Variants of a minibinder against NifU

The starting design is a minibinder of 66 residues that lays two helices against the bacterial nitrogen fixation protein NifU. All structures and outcomes here are computed predictions, and none comes from an experiment.

Target sequence: MPSLDSMMMRQIIMDHYESPRNHGLVDDDNYKFVNMDSETCIDDIDIQALVEDGIIKDIRFDGEACAICTASTSIMTELLIGKTIDEAKVIIENYYNMIYEKDYDPEILEEAIAFMNTHKQANRIKCATLGWTGIKQILEQE

Starting design: HHLSKAERERIARALIRAARARMNAIMDRVEEESEDPDSEETEDLMDDIFYKFLDVLDEIDRAYLN

Predicted complex (target, then binder):
Amino acid sequence: MPSLDSMMMRQIIMDHYESPRNHGLVDDDNYKFVNMDSETCIDDIDIQALVEDGIIKDIRFDGEACAICTASTSIMTELLIGKTIDEAKVIIENYYNMIYEKDYDPEILEEAIAFMNTHKQANRIKCATLGWTGIKQILEQE
Amino acid sequence: HHLSKAERERIARALIRAARARMNAIMDRVEEESEDPDSEETEDLMDDIFYKFLDVLDEIDRAYLN
Repeated sequence: MPSLDSMMMRQIIMDHYESPRNHGLVDDDNYKFVNMDSETCIDDIDIQALVEDGIIKDIRFDGEACAICTASTSIMTELLIGKTIDEAKVIIENYYNMIYEKDYDPEILEEAIAFMNTHKQANRIKCATLGWTGIKQILEQE
Repeated sequence: HHLSKAERERIARALIRAARARMNAIMDRVEEESEDPDSEETEDLMDDIFYKFLDVLDEIDRAYLN
């Protein structure tokens, strides 16, 4: 019997692939924008964020993305909306630590823990991090 | 283009449903035949099966949705 945690992680990925949150760009000059593409796969996504008074009010994404990229980016938007920039940077650092097999706090990652075993699929690491790298770049402009 | 967006989506959903059913059947077989279903070896095999299913989803998306 597979572990209950493993079944939950697969369900989280499928849910965010089939029903990506915050999908679709907004036409609003107050949003900051980055295009993220991968040299090693066909992923090419746009990421927007609205940051007001040091708080992330909204994150949107759209584009051409594989299932892992879609799900990881969808999870990122849900986790980071409502956070301050400093809180978001800590969450992003913990996500990267999880992916690269360093110490991390699983409680602050919530659904993003679904990618904890991505290191076992080395060809998927770029897909799992592309959206997270995009929001990191936007927040560095703040 | 000869297929409408709605027709492509219907085909893609049917193919995804079939691929998921096959993944689940393979996982059920692995669980039934495993001497220790909670072992790391069994969990790694389940993950390998799941990620191969995601490869199939990506192929379906490219063929019918993108």

The binder's second helix supplies most of the interface. Its F50, Y51, F53, L54 and L57 cover a largely nonpolar patch around target I13, M14, Y17 and I68, while its acidic residues meet target K120, R124 and the backbone of A67. From the first helix, M27 rests against target R10 and R20 pairs with target E18. Each variant is made from and compared with the template, meaning the best design so far. Mutations are always in the binder.

1. What does D38→W do in the loop between the helices, where the aspartate only grazes target M1, P2 and S3? Predicted affinity is about the same, and the template stays. The tryptophan lies more fully against those residues, but covering this probably exposed end of the target chain seems to add little.

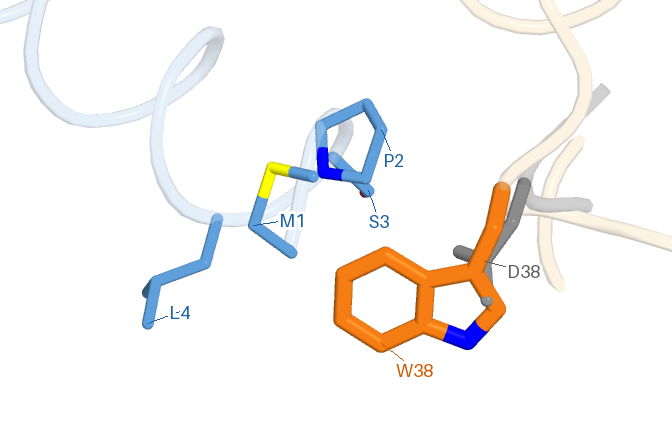
D38→W beside target M1, P2 and S3, with the old side chain in gray, the new one in orange and target residues in blue. Here and below, any dashes link polar atoms that lie close in one sampled model; the discussion ignores those that don't recur across predictions.

2. What comes of pairing M23→Y, at a first-helix position without lasting target contact, with N66→Q, at the binder's tail just within reach of target E64? The pair is predicted to strengthen binding and becomes the template. Y23 brushes target R10, and Q66 settles against target E64. Better reach at the edges of the interface may explain the gain, though neither mutation can be credited alone.

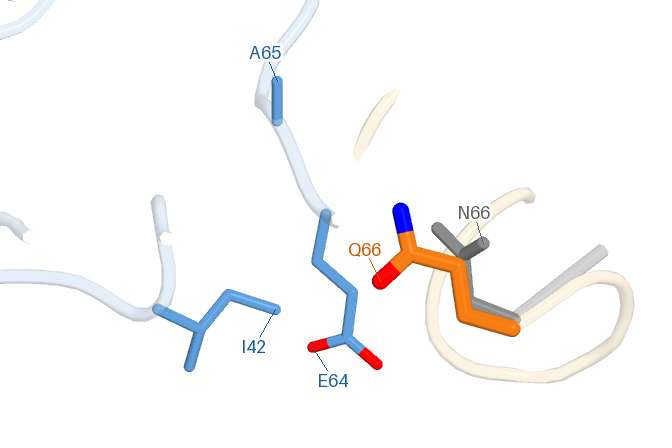
N66→Q near target I42, E64 and A65.

3. How do E31→T and E43→Q fare, when the template's E31 has no persistent contact and its E43, in the second helix, touches target P2 and hydrogen-bonds to S6 and the S3 backbone? Predicted affinity hardly changes, so neither is kept. T31 also lacks a steady partner, while Q43 hydrogen-bonds to target S6 and R10. One set of polar contacts apparently substitutes for another.

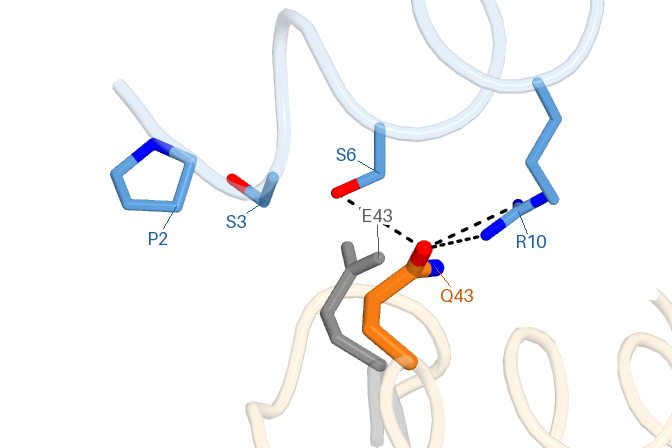
E43→Q among target P2, S3, S6 and R10.

4. What happens with F50→R, which replaces a second-helix ring lying against target R10, I13 and M14? Predicted affinity is far lower, and the template stands. The variant cannot be placed reliably on the target, so its contacts are unknown. Arginine would probably remove nonpolar cover and bring a positive charge close to target R10.

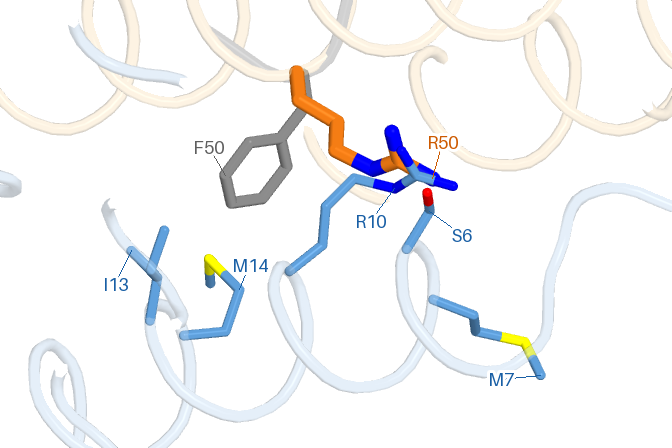
F50→R laid onto the template's pose, near target R10, I13 and M14.

5. What about E43→L, M46→K and L57→F together in the second helix, where E43 engages target P2, S3 and S6, M46 skims target R10, and L57 sits on target M14 and Y17? This variant is expected to be a weaker binder and is set aside. L43 touches target S3, K46 only grazes target S3 and R10, and F57 keeps the leucine's partners. Target M14 gains contact with binder R20 but loses binder F53, and the salt bridge from binder E40 to target K120 disappears. Lysine near an arginine or crowding by the new ring could be responsible, but this variant cannot separate the causes.

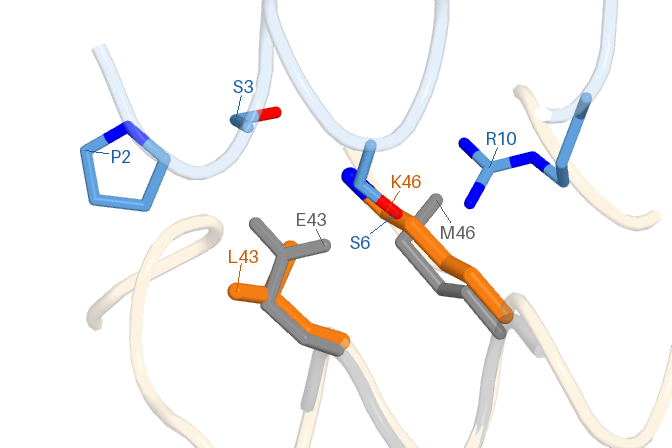
E43→L and M46→K near target P2, S3, S6 and R10.

6. What is the effect of D58→N, late in the second helix, where the aspartate leans on target C66 and hydrogen-bonds to the backbone of A67? Predicted affinity decreases, so D58 stays. Asparagine retains the contact with target C66 but loses the hydrogen bond. Since the side chains are similar in size, the likely difference is that a charged carboxylate accepts a bond from a backbone NH more strongly.

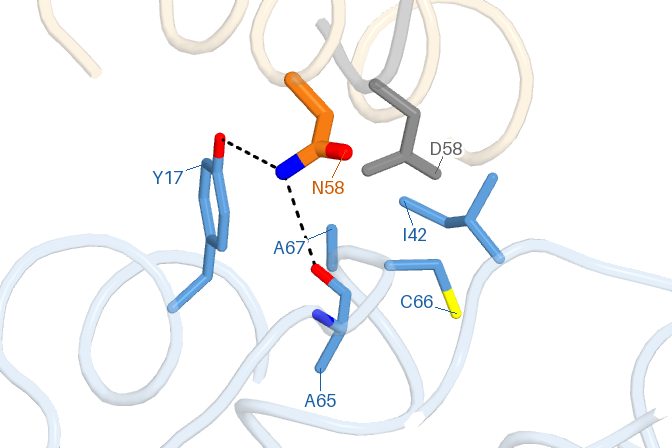
D58→N beside target A65, C66 and A67.

7. How does the first helix respond to M27→W, where methionine rests against target R10? The mutation is predicted to weaken binding greatly and is dropped. Tryptophan touches both target R10 and P2, while binder E40 loses its salt bridge to target K120. These contacts do not readily explain so large a loss; the rigid ring may fit less well than a flexible methionine.

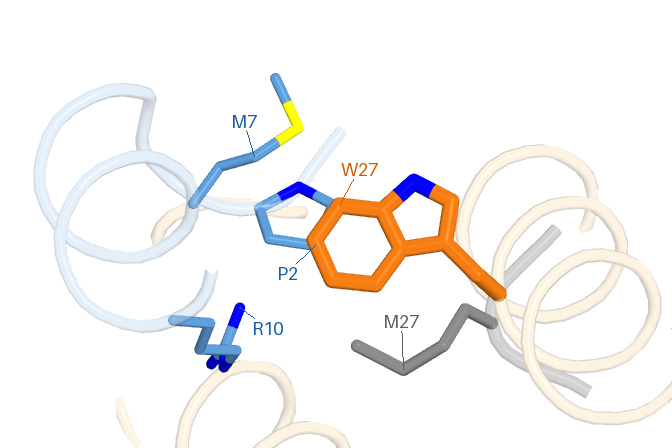
M27→W with target P2, M7 and R10.

8. What follows from Y51→E, in the middle of the second helix, where tyrosine lies across target I68, Q121 and R124? Predicted affinity is lower, and the template is unchanged. Glutamate touches target Q121 and forms a salt bridge with R124, but leaves I68. Elsewhere, binder D58 and D61 gain polar contacts, while E40 loses target K120 and L54 loses target A67. The new pairings apparently do not make up for the contacts given up.

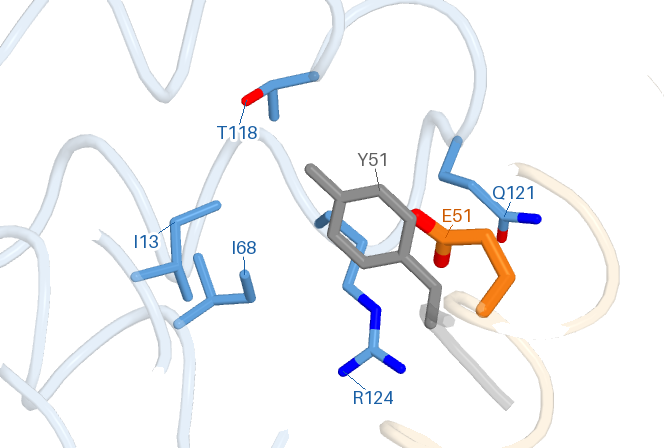
Y51→E among target I68, Q121 and R124.

9. What if D38→Y, Y51→Q and L57→V come together, replacing a light touch on the target's first residues, the ring on target I68, Q121 and R124, and the leucine on target M14 and Y17? Predicted affinity stays roughly level, and none is carried forward. Y38 meets target M1, Q51 touches target Q121 and hydrogen-bonds to R124, and V57 keeps only target Y17. Binder E40 and L54 lose the same contacts as with E51. Neutral glutamine may suit this site better than glutamate, although the accompanying mutations could mask a cost.

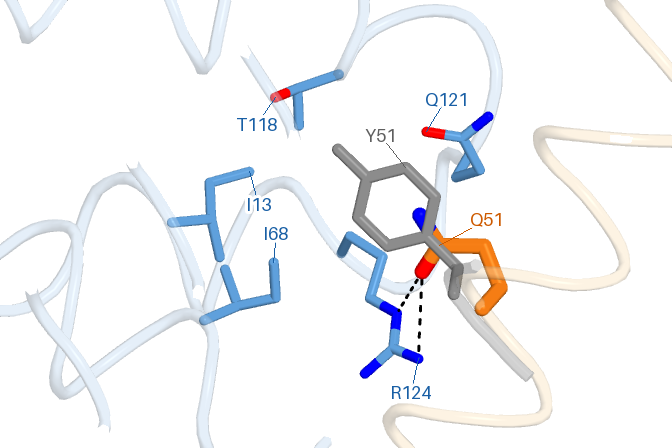
Y51→Q among target I68, Q121 and R124.

10. Where do D48→E and Q66→E lead, given that D48 in the second helix just reaches target Q121 and Q66 lies against target E64? They are predicted to weaken binding, and both are discarded. E48 remains in marginal contact, while E66 stays against target E64 and now shares its negative charge. Repulsion there is a plausible cause, though the mutations are not tested separately.

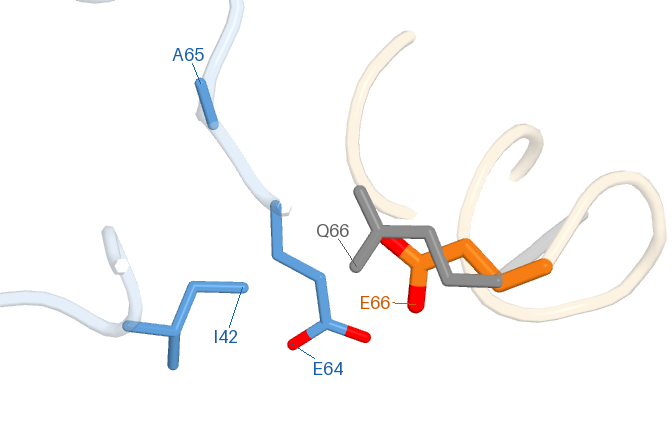
Q66→E near target I42, E64 and A65.

11. How does D38→Q compare with the loop aspartate that skirts target M1, P2 and S3? The variant is expected to bind about as well, and the template is retained. Glutamine only brushes target P2 and S3. In this template the position seems too loosely engaged for its side chain to matter much.

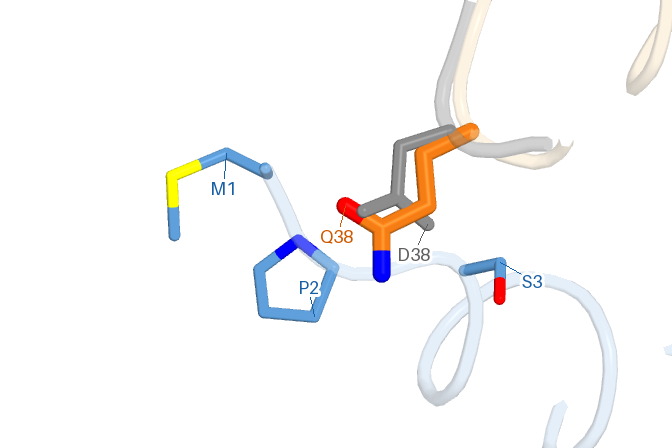
D38→Q beside target M1, P2 and S3.

12. What results from Y23→D, where the first-helix tyrosine makes only glancing contact with target R10? Predicted affinity decreases sharply, so Y23 remains. Aspartate finds no stable partner, and the binder shifts on the target. Binder R8 now reaches target Y17, and I16 meets target M14 and E18, while binder E40, L54 and Q66 lose contacts. The tyrosine may help set how the helices sit, a role its slight direct contact would not reveal.

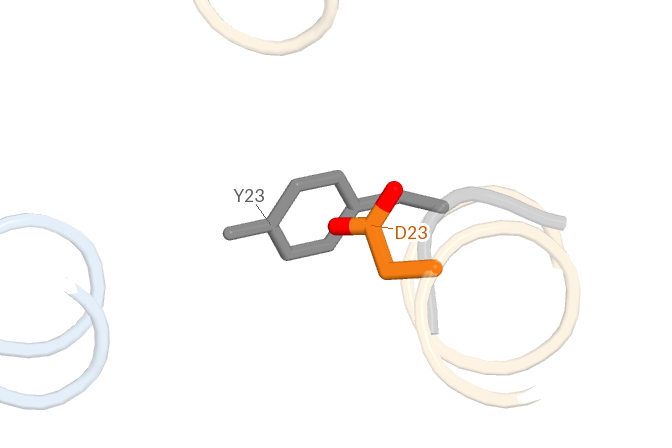
Y23→D with the template laid onto the variant's pose and no target residue close enough to draw.

13. What does E43→L do alone, replacing the glutamate that touches target P2 and hydrogen-bonds to S6 and the S3 backbone? Predicted affinity increases, making this the template. Leucine nestles against target P2 and S3, and binder D38 now hydrogen-bonds to the side chain and backbone of that serine. Binder D58 gains a salt bridge to target R124 as E40 loses its own to target K120. A nonpolar side chain may suit the proline and let D38 approach without a competing acid. The loss in variant 5 therefore probably involves its other mutations.

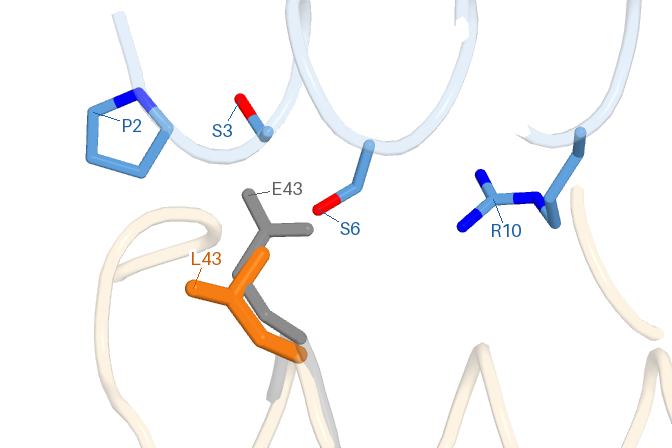
E43→L among target P2, S3, S6 and R10.

14. What about D38→H, now that the aspartate touches target P2 and hydrogen-bonds to S3? This variant is expected to be a weaker binder, so D38 is kept. Histidine makes no lasting contact, and binder L43 parts from target P2. Earlier replacements here were tolerated, presumably because those templates had no such hydrogen bonds to lose.

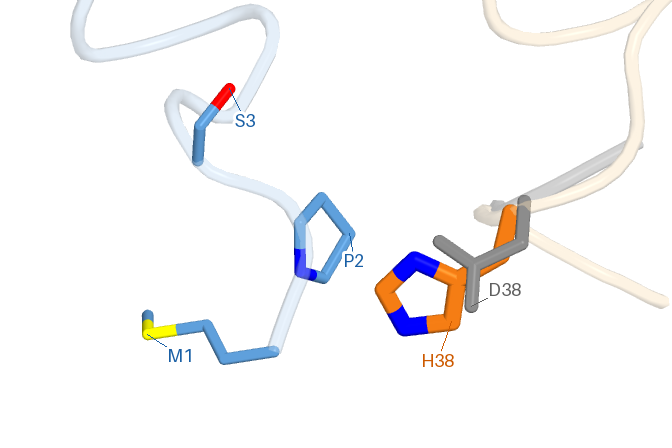
D38→H beside target M1, P2 and S3.

15. How do I16→K, D48→N and E59→V work out, when D48 hydrogen-bonds to target Q121 and neither I16 in the first helix nor E59 in the second has a steady partner? Predicted affinity is higher, and all three enter the template. K16 hydrogen-bonds to target Y17, N48 preserves the bond to target Q121, and V59 stays unengaged. Binder D61 also bonds to target Y17, and Q66 to the backbone of target A65, although D58 loses its salt bridge. The added hydrogen bonds may help, as may the reduced negative charge facing an acidic target, but no single mutation is isolated.

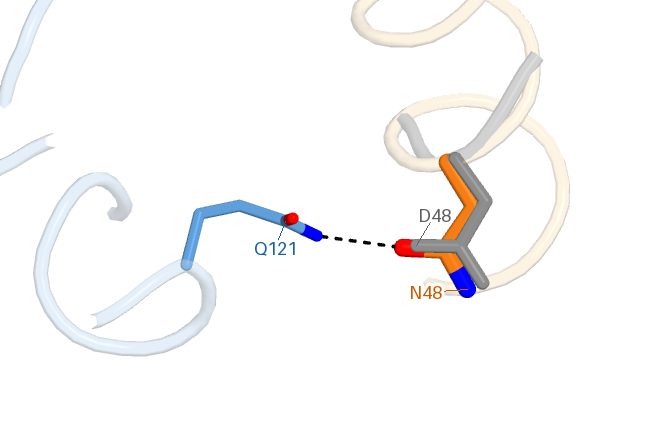
D48→N beside target Q121.

16. What is the combined effect of F50→Y, D55→A and Q66→N, changing the ring on target R10, I13 and M14, a salt bridge to target R124, and the tail's hold on target E64 and A65? Predicted affinity is much lower, and the template stays. Y50 hydrogen-bonds to the backbone of target R10 but leaves I13, A55 cannot form the salt bridge, and N66 loses the bond to target A65. Binder M27 and L54 also lose contacts, while Y23 and D58 gain polar ones. A hydroxyl in a nonpolar site, the missing charge and the shorter tail residue could each contribute.

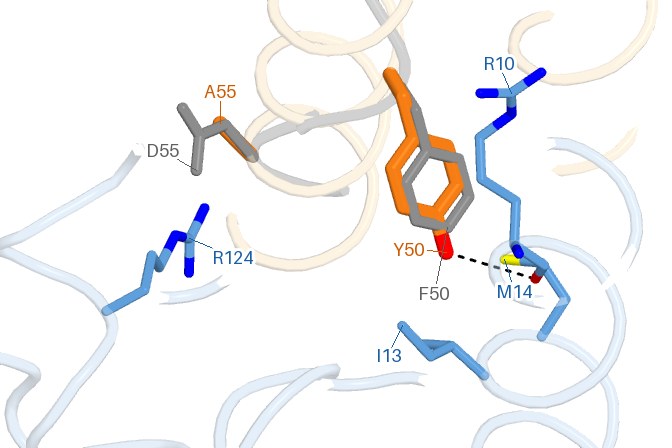
F50→Y and D55→A with target R10, I13, M14 and R124.

17. What happens when Y51→F, at the ring on target I68, Q121 and R124, accompanies D58→P, at the aspartate on target C66 and A67? The pair is predicted to weaken binding severely and is not kept. F51 retains the tyrosine's partners, but P58 has none, and binder K16, L57 and Q66 lose contacts. Proline is the likelier cause, since it removes the carboxylate and tends to distort helices, though it is not tested alone.

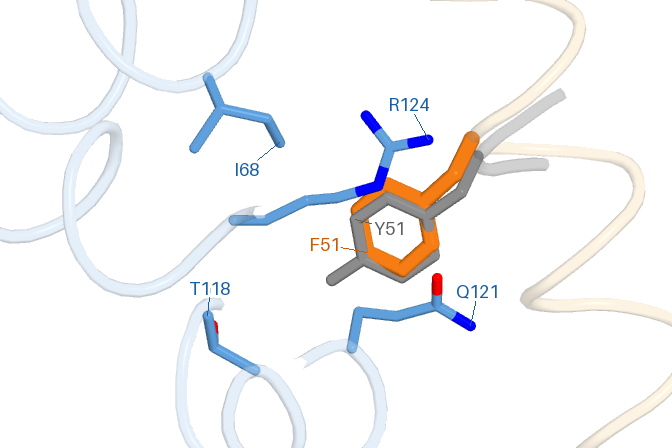
Y51→F among target I68, Q121 and R124.

18. How does the binder fare with D38→P, F50→D and D58→Y, which replace the hydrogen bonds to target S3, the ring on target R10, I13 and M14, and the contacts with target C66 and A67? It is expected to be a far weaker binder, and the template stands. No dependable binding arrangement emerges, so contacts cannot explain the result. Putting a charge on the nonpolar patch while removing polar anchors on either side is probably too disruptive.

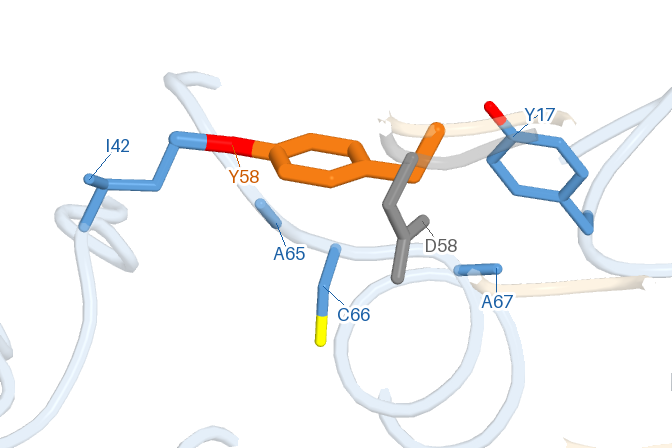
D58→Y near target Y17, C66 and A67.

The best design overall is variant 15, carrying I16→K, M23→Y, E43→L, D48→N, E59→V and N66→Q. Its predicted affinity is far higher than the starting design's, and its interface is modelled with confidence.

Final design: HHLSKAERERIARALKRAARARYNAIMDRVEEESEDPDSEETLDLMDNIFYKFLDVLDVIDRAYLQ

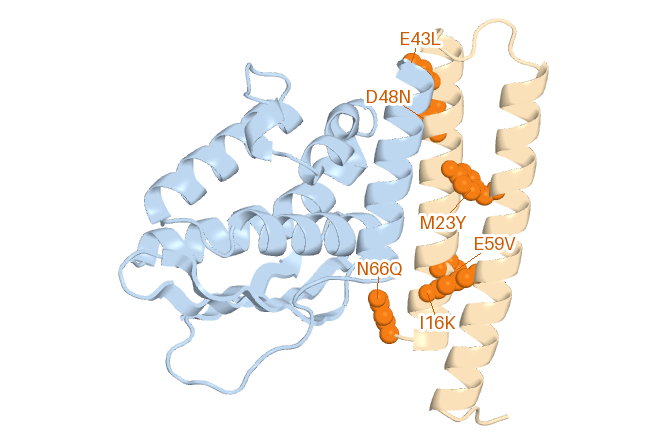
The whole final complex, with the target in pale blue, the binder in pale orange and side chains that differ from the start as orange spheres.

Against this target, the predictions favor a nonpolar helix face bordered by well-placed polar groups. At its center, binder F50 covers target R10, I13 and M14, and Y51 spans target I68, Q121 and R124, supported by binder F53, L54 and L57. Near the target's N-terminus, the preferred binder residues are methionine at 27, leucine at 43 and, alongside that leucine, aspartate at 38. Tyrosine at 23 is favored over aspartate despite its slight contact.

Around the rim, the predictions favor a carboxylate at binder position 58 for the backbone of target A67. Binder K16, N48 and Q66 offer hydrogen bonds to target Y17, Q121 and A65, respectively, though their support comes from combined mutations. Binder R20, D44, D47 and D55 form salt bridges whose individual worth is untested.

The predictions argue against a charge at binder position 50, tryptophan at 27, an acid at 23 or 51, and asparagine at 58. With less certainty, they also disfavor proline at 58 and a negative charge beside target E64. Added contact alone is not enough, as tryptophan at 27 or 38 touches more of the target without raising predicted affinity.